The starting design was a 67-residue minibinder that laid a β-sheet across a largely helical site on a 4-phosphopantetheinyl transferase from Tetrasphaera. Nothing was measured: all structures and effects on binding came from computational prediction.

Target sequence: MRIVVLGATPQGSGVALVRDALASPVARVTRLCPRCGSSRHGPVIATGVTPRHWVSVSHSPQATVVVLDTAGPVGVDIEPLDRADAAVLGQWTATEAALKATGRGLADDPDSVRLLEGDWAGDCLLEVPGPATPYRVRVTRVDVAGHAARVAQLIPALGAGRHTPRSG

Starting binder sequence: MKVKLTKKILARIIKRFLEDYDKLEDLEYIRIFKLKSPKSGKIYYPIQLVFKDGSSKIFFVKADKKR

A model of the two together, with the target as the first chain:
């Protein structure tokens, strides 16, 4: 897993940032909406590179985080610390990162995510509802100045994530 | 930040408390926040139940559509 922490970046810069981080002339980096197939919105994806890379990007007004991994789908979420209580932001960012790692637009309900192991303040194992079986997601705390930040990694299981793994 | 307390928010607080926790006398106060999912653009109200021992339980109430 590779984590790139940046300052403020322009709106919509996620494609360019991922392309720069991959530094591969054969990589194709675009957005892909899972609902409509458009490249004008939706999560950033990377294709055409070996080994396969899964990617996720999160922005705030003051920071941007890019995550890349070759082991499986990932998600990242950051929130400025002035937005709510630290415990609230910890649970929120962990939940949002996990939902992003599953790649499921229909499963974007933060209240459906369950804590299996660890705690919301630190590293934890989360469960996200899936179409057949639940997703298992490992979440780790990331140090980003002035932010609550979490990275999520989808844990492979029989059948989970096999059809439409995505980054973003 | 100000969050308007609606019947929906109050009902979800009461329902969640009764389902997930049965010791009302341990509750000290409730905090309500407003967060926007950067991915979906949807607004949520995190509800933090703060107990006398300093622990808390947190759950999220999705805001109604704008009208």
């Amino acid at each position: 897993m590779r984590i790139v922490v940046l300052g403020a970046t322009p709106q919509g810069s996620g494609v360019a940032l991922v392309r720069d981080a991959l530094a591969s002339p054969v990589a194709r980096v675009t957005r892909l909406c899972p609902r409509c197939g458009s490249s004008r919105h939706g999560p950033v994806i990377a294709t055409g590179v070996t080994p396969r890379h899964w990617v996720s990007v999160s922005h705030s007004p003051q920071a941007t985080v890019v995550v890349l991994d070759t082991a499986g789908p990932v998600g990242v979420d950051i929130e400025p610390l002035d937005r709510a209580d630290a415990a609230v932001l910890g649970q929120w960012t962990a939940t949002e990162a996990a939902l992003k790692a599953t790649g499921r637009g229909l499963a974007d309900d933060p209240d459906s995510v369950r804590l299996l192991e660890g705690d919301w303040a630190g590293d934890c194992l989360l469960e996200v509802p899936g179409p057949a079986t639940p997703y298992r997601v490992r979440v780790t705390r990331v140090d980003v100045a002035g932010h609550a930040a979490r990275v999520a990694q989808l844990i492979p299981a029989l059948g989970a994530g096999r059809h439409t793994p995505r980054s973003g | 930040m100000k969050v308007k307390l609606t019947k929906k928010i109050l009902a979800r607080i009461i329902k969640r408390f009764l389902e997930d926790y049965d010791k009302l006398e341990d509750l000290e106060y409730i905090r309500i926040f407003k967060l926007k999912s950067p991915k979906s653009g949807k607004i949520y109200y995190p509800i933090q139940l703060v107990f006398k021992d300093g622990s808390s339980k947190i759950f999220f109430v999705k805001a109604d559509k704008k009208r």

The binder's Phe33, Leu35, Tyr44, Pro46, Ile58 and Phe60 covered a nonpolar patch formed by the target's Val88, Leu89, Trp92 and Pro110. Around it, binder Arg12 and Arg16 formed salt bridges with target Asp111, Arg31 with Asp85, and Lys42 with Asp108. Binder Ser37 and Gln48 hydrogen-bonded to target Glu96 and Asp85, respectively. Each variant carried one binder substitution and was compared with the running best, initially this design.

When introduced into the binder's fourth strand, Ile58→Val had no appreciable effect on predicted binding. Isoleucine had rested against target Ala87, Val88 and Gln91, with a backbone hydrogen bond to Gln91. Valine, one carbon shorter, gave up only Ala87, a contact that appeared dispensable. Ile58 was retained.

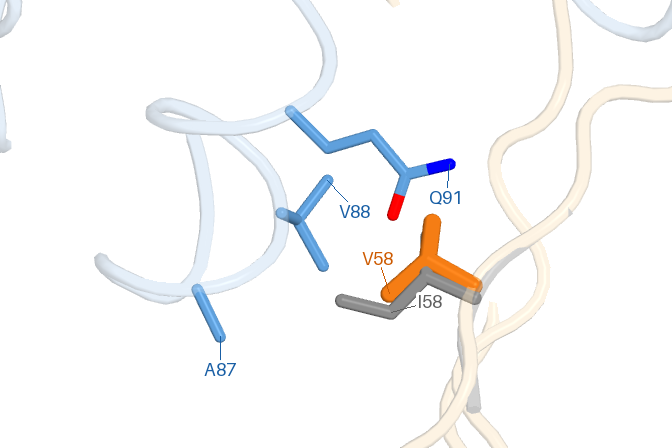
Ile58→Val beside target Ala87, Val88 and Gln91, with the old side chain in gray, the new one in orange and target residues in blue. Here and below, any dashes link polar atoms that lie close in one sampled model; the text counts only contacts that most of the models share.

The binder with Arg16→Lys, in the first helix, was expected to bind about as avidly as the running best. Lysine kept the positive charge but not the salt bridge to target Asp111, perhaps a small loss because binder Arg12 paired with the same aspartate. The substitution was not adopted.

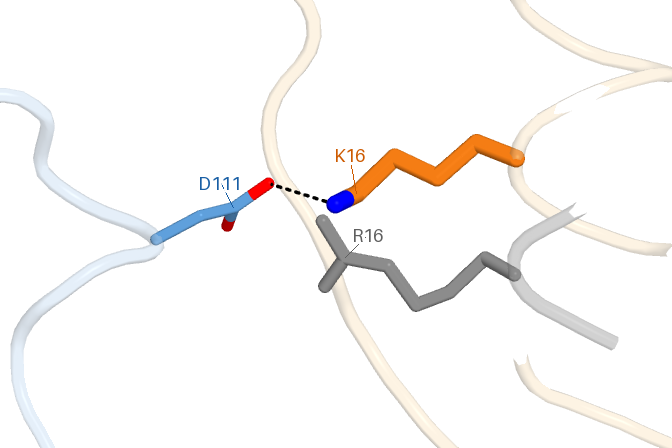
Arg16→Lys with target Asp111.

By the model's reckoning, the Tyr44→Phe variant was about as good a binder as the running best. Removing the hydroxyl from this third-strand residue eliminated a hydrogen bond to the backbone of target Asp108, while the ring still lay against Trp92 and Pro110. The ring therefore seemed to be the useful part. Tyr44 stayed.

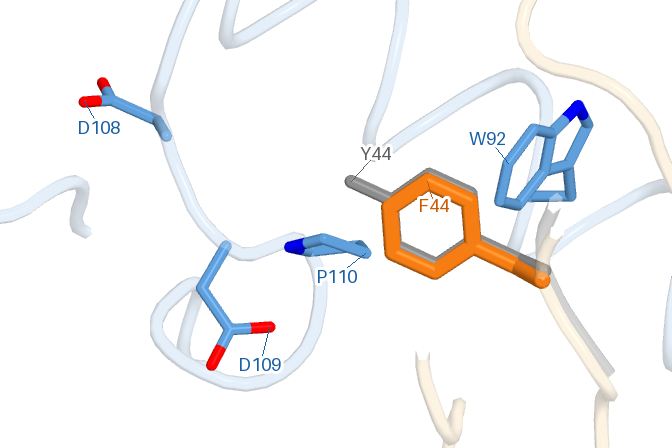
Tyr44→Phe with target Trp92, Asp108, Asp109 and Pro110.

Introducing Ile58→Phe severely impaired predicted binding. The model could not place this binder reliably, so its contacts were unknown. Since isoleucine and valine both fitted against target Val88 and Gln91, the space probably suited a compact, branched side chain but not an aromatic ring.

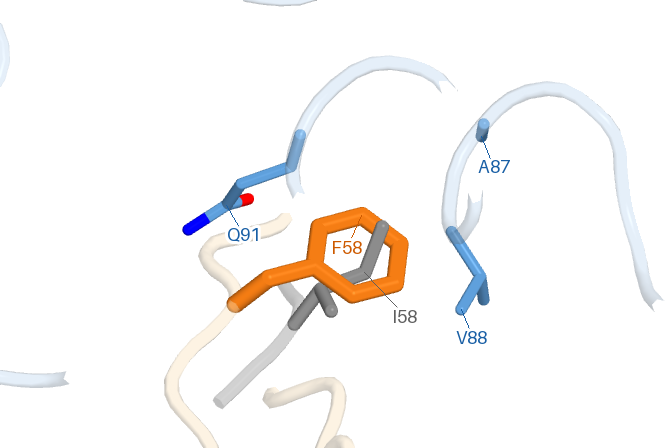
Ile58→Phe with target Ala87, Val88 and Gln91.

With Ser37→Trp, in the second strand, the binder was expected to bind less avidly than the running best. Tryptophan kept serine's contact with target Trp92 and reached Leu106, but lost the hydrogen bond to Glu96. Elsewhere, binder Lys39 left target Lys100, and binder Arg31 settled against target Asp85. The added nonpolar surface apparently did not compensate for replacing a small polar group.

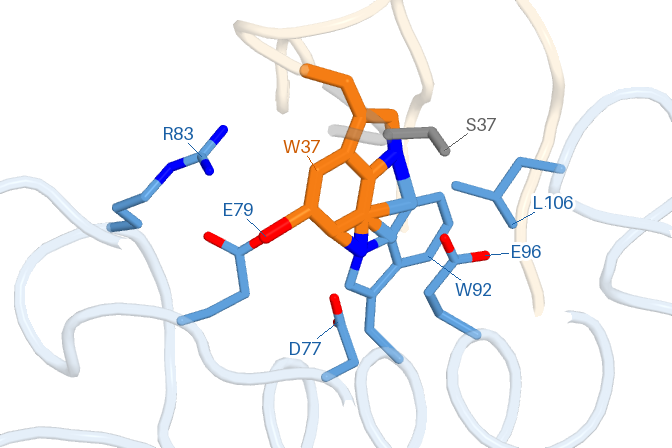
Ser37→Trp with target Asp77, Glu79, Arg83, Trp92, Glu96 and Leu106.

The model rated the Phe60→Arg variant a much weaker binder than the running best. On the fourth strand, phenylalanine had nestled against target Gln91, Trp92 and Pro110 while its backbone hydrogen-bonded to Asp111. No dependable arrangement emerged with arginine, whose flexible, charged side chain was presumably a poor match for this largely nonpolar recess.

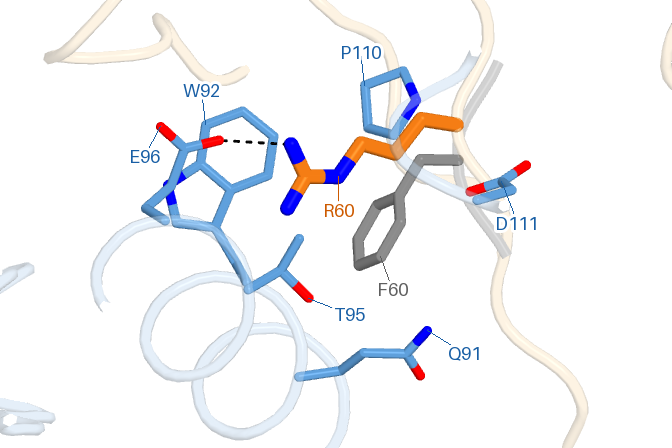
Phe60→Arg with target Gln91, Trp92, Thr95, Glu96, Pro110 and Asp111.

When placed in the third strand, Pro46→Met greatly impaired predicted binding and left the binder's position uncertain. Proline had sat against target Val88. Methionine may have been too long for that space, or the strand may have depended on proline's restricted backbone.

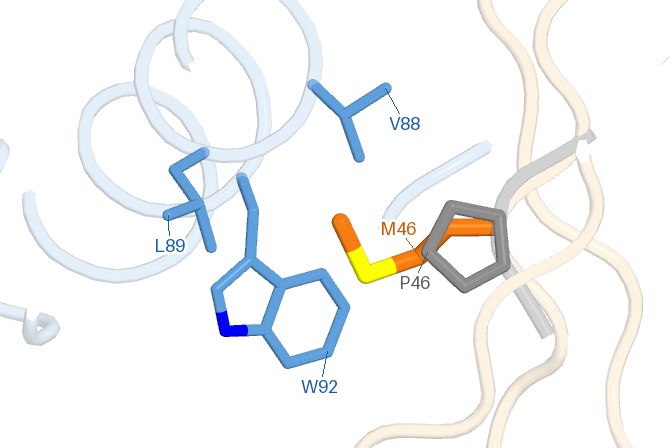
Pro46→Met with target Val88, Leu89 and Trp92.

The binder with Pro38→Ser was predicted to bind more avidly than the running best. This loop proline had only grazed the target's acidic Asp77, Glu79 and Glu96. Serine hydrogen-bonded to Asp77, and neighbouring binder Lys39 gained a hydrogen bond to the backbone of target Leu99. Unlike proline, serine offers hydrogen-bond donors, which plausibly suited these carboxylates. The variant became the running best.

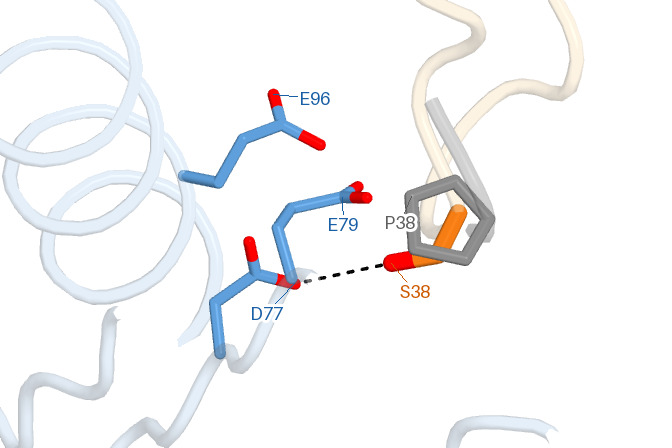
Pro38→Ser with target Asp77, Glu79 and Glu96.

In the model, the Phe33→Tyr variant bound about as well as the new running best. This loop phenylalanine had covered target Ala84, Asp85 and Val88; tyrosine kept Ala84 and Val88. Binder Arg31 lost its salt bridge to Asp85, and binder Lys42 came near the like-charged target Arg35. Preserving the aromatic ring seemed sufficient despite these changes, and Phe33 was retained.

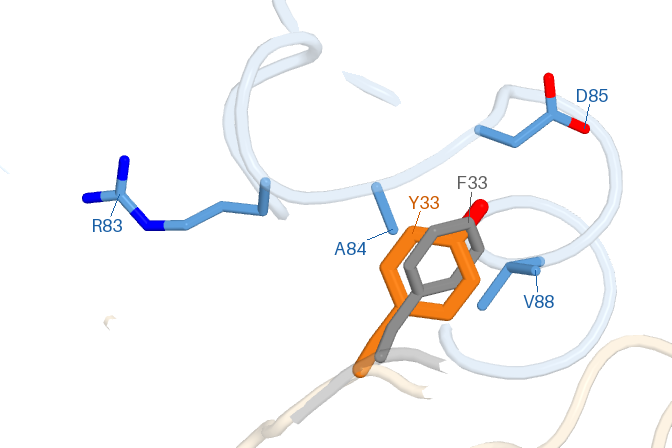
Phe33→Tyr with target Arg83, Ala84, Asp85 and Val88.

Introducing Tyr44→Arg impaired predicted binding. In the running best, tyrosine lay against target Trp92 and Pro110 but no longer hydrogen-bonded to Asp108. Arginine kept that packing and added both a salt bridge and a hydrogen bond to the Asp108 backbone, although binder Lys39 lost its bond to target Leu99. Given that phenylalanine had been tolerated, a flat ring probably mattered more here than extra polar contacts.

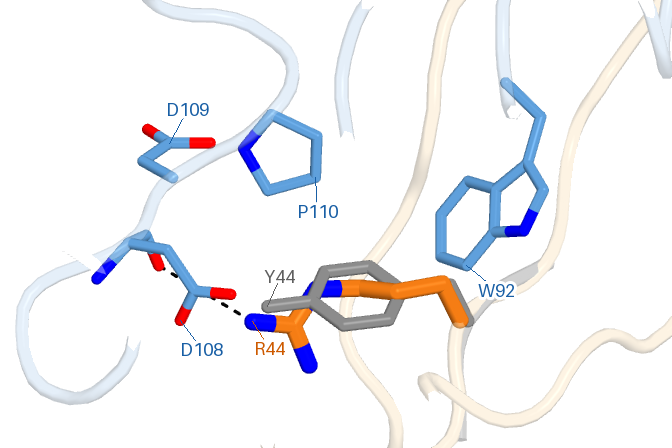
Tyr44→Arg with target Trp92, Asp108, Asp109 and Pro110.

With Phe33→Ile, the binder was expected to bind less avidly than the running best. Isoleucine touched target Ala84 and Val88 but not Asp85. Binder Arg12 also lost its salt bridge to target Asp111, and binder Leu35 its contact with target Leu89. Tyrosine had given up Asp85 without penalty, so the missing ring was the likelier cause.

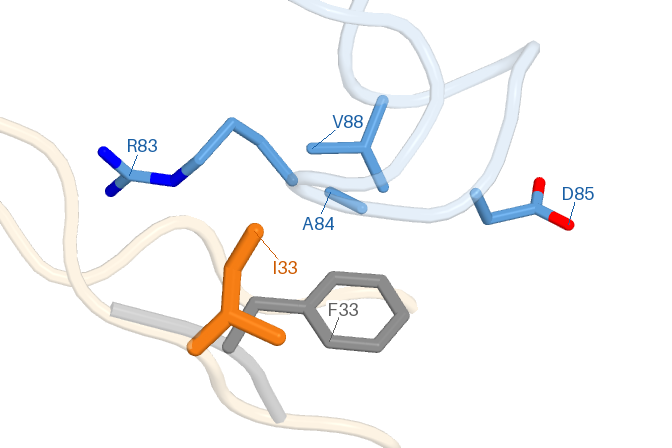
Phe33→Ile with target Arg83, Ala84, Asp85 and Val88.

By the model's reckoning, the Met1→Gly variant was a stronger binder than the running best. Neither residue made a persistent contact with the target from the binder's N-terminus, so the contacts did not explain the gain. The variant, carrying Gly1 and Ser38, became the running best.

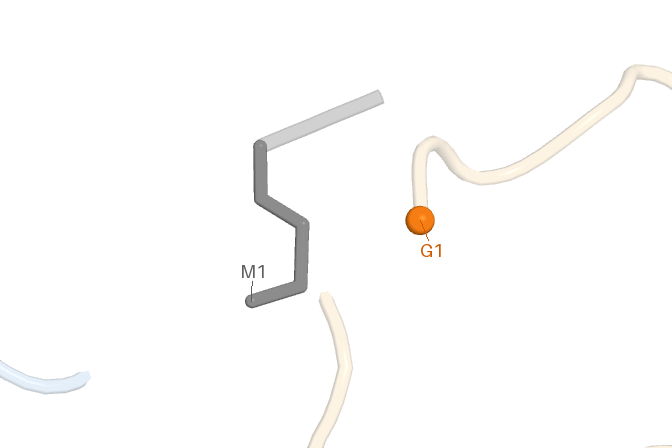
Met1→Gly, with the old binder superimposed on the new pose and no target residue near enough to draw.

When introduced into this binder, Ser37→Arg impaired predicted binding. Arginine touched target Trp92 and Pro110, replaced serine's hydrogen bond to Glu96 with a salt bridge, and bonded to the backbones of Gly105 and Asp108. However, binder Ser38 lost its hydrogen bonds to target Asp77 and Glu96, and binder Lys39 its bond to target Leu99. As with tryptophan, a large side chain appeared to gain contacts at the expense of the adjoining loop.

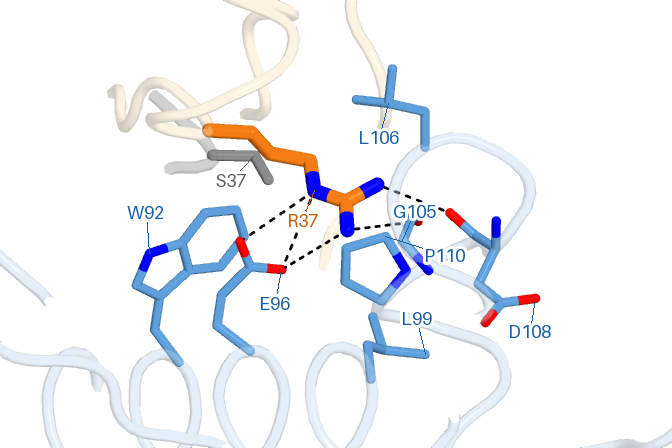
Ser37→Arg with target Trp92, Glu96, Leu99, Gly105, Leu106, Asp108 and Pro110.

The binder with Ser40→His, in that same loop, was predicted to bind far less avidly than the running best. Serine had rested on target Asp108, whereas histidine lay against Leu106. Binder Lys39 lost its hydrogen bond to target Leu99 and its contact with Asp108, and binder Lys42 lost its salt bridge to Asp108. The bulkier ring probably displaced the loop from that aspartate.

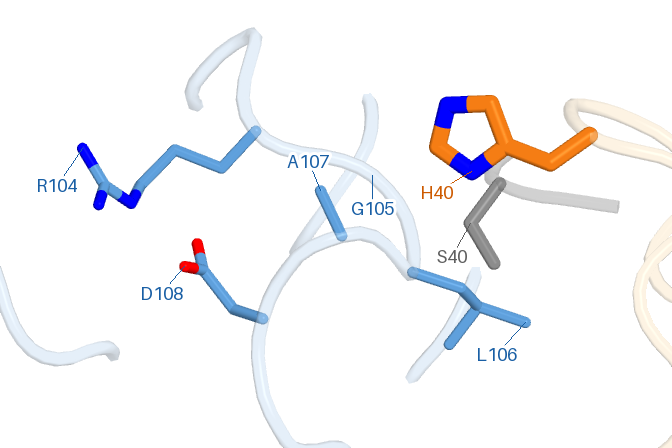
Ser40→His with target Arg104, Gly105, Leu106, Ala107 and Asp108.

The model rated the Phe60→Trp variant a much weaker binder than the running best. Tryptophan preserved phenylalanine's contacts with target Gln91, Trp92, Pro110 and Asp111, and added Val88. Yet binder Lys39, Ser40 and Lys42 all lost their interactions with target Asp108. Together with the arginine result, this suggested a recess that needed a nonpolar ring of about phenylalanine's size.

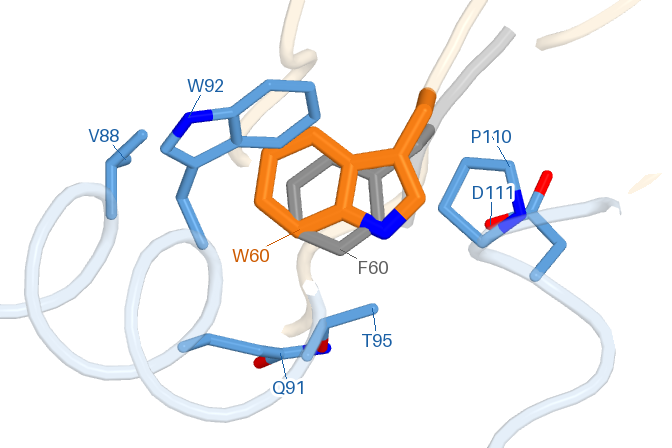
Phe60→Trp with target Val88, Gln91, Trp92, Thr95, Pro110 and Asp111.

Introducing Lys36→Tyr into the second strand sharply impaired predicted binding. Lysine had only brushed target Glu79 and Trp92, and tyrosine brushed Glu79 alone. Binder Lys39 and Ser40 came away from target Asp108, and Lys39 lost its hydrogen bond to target Leu99. The effect was probably indirect, through the loop's placement or the removal of a positive charge near acidic target residues.

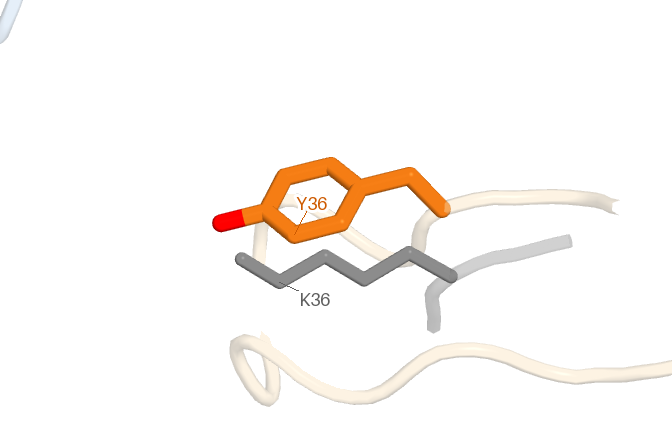
Lys36→Tyr, with no target residue close enough to be shown.

With Phe33→Met, the binder was expected to bind much less avidly than the running best. Methionine kept only the contact with target Val88, and the binder shifted. Its Lys36, Ser38 and Lys39 formed new polar interactions with target Arg83, Glu79 and Asp77, respectively, but its Leu35 left target Leu89 and its Ser37 left Trp92 and Glu96. With tyrosine tolerated and both aliphatic replacements disfavored, an aromatic ring at position 33 appeared to keep the sheet seated.

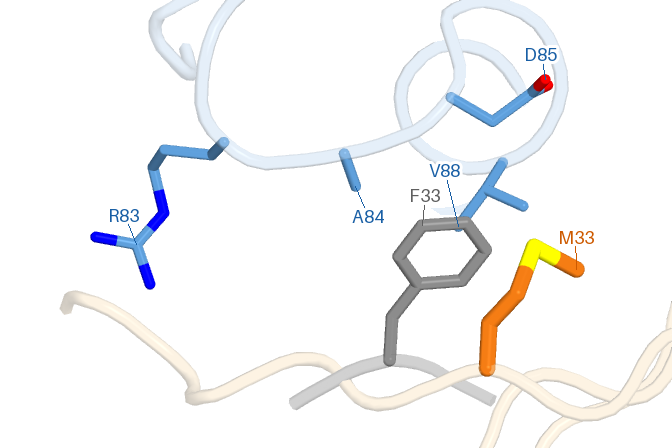
Phe33→Met with target Arg83, Ala84, Asp85 and Val88.

By the model's reckoning, the Tyr44→Glu variant was a far weaker binder than the running best, and no credible complex was obtained. Glutamate removed the ring that had covered target Trp92 and Pro110 and would have put a negative charge near Asp108, Asp109 and Asp111. Repulsion could explain why it fared worse than arginine.

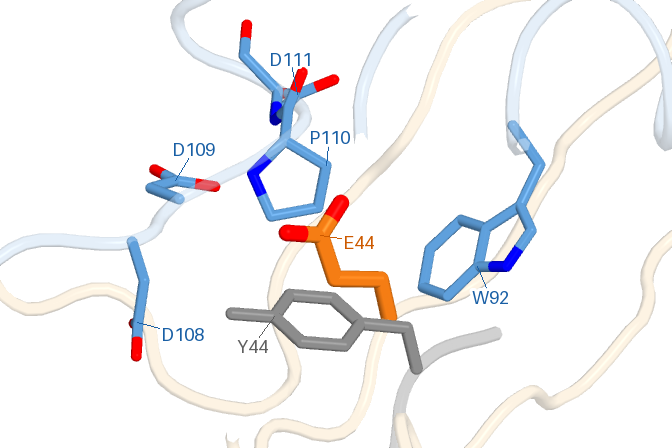
Tyr44→Glu, superimposed on the earlier design's pose, with target Trp92, Asp108, Asp109, Pro110 and Asp111.

The best design overall carried Pro38→Ser and Met1→Gly. It was predicted to bind far better than the starting design, with a confidently modelled interface.

Final binder sequence: GKVKLTKKILARIIKRFLEDYDKLEDLEYIRIFKLKSSKSGKIYYPIQLVFKDGSSKIFFVKADKKR

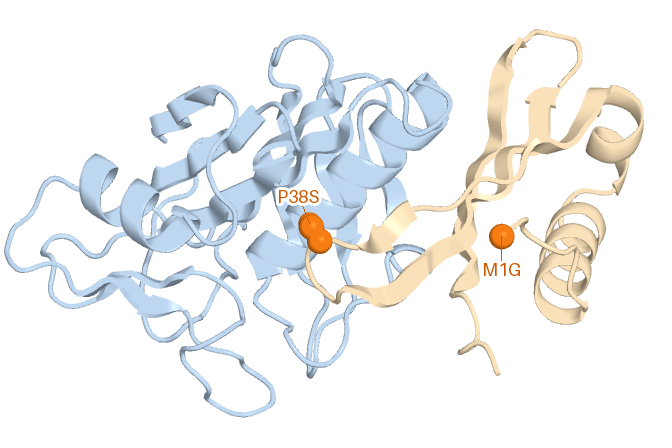
The final complex, with the target in pale blue, the binder in pale orange and side chains that differ from the start as orange spheres.

Against this target, the predictions favored a closely fitted nonpolar centre over Val88, Trp92 and Pro110. On the binder, this meant phenylalanine or tyrosine at 33 and 44, isoleucine or valine at 58, proline at 46 and phenylalanine at 60. They also favored serines at binder positions 37, 38 and 40, facing target Glu96, Asp77 and Asp108, along with lysine at 36 and, for unexplained reasons, glycine at 1. Binder Arg12, Arg31 and Lys42 paired with the target's peripheral aspartates but were never substituted, and the Arg16 salt bridge was dispensable. The predictions disfavored aliphatic residues at 33, charges at 44 or 60, and larger side chains at 37, 40, 46, 58 or 60, even when these added contacts of their own.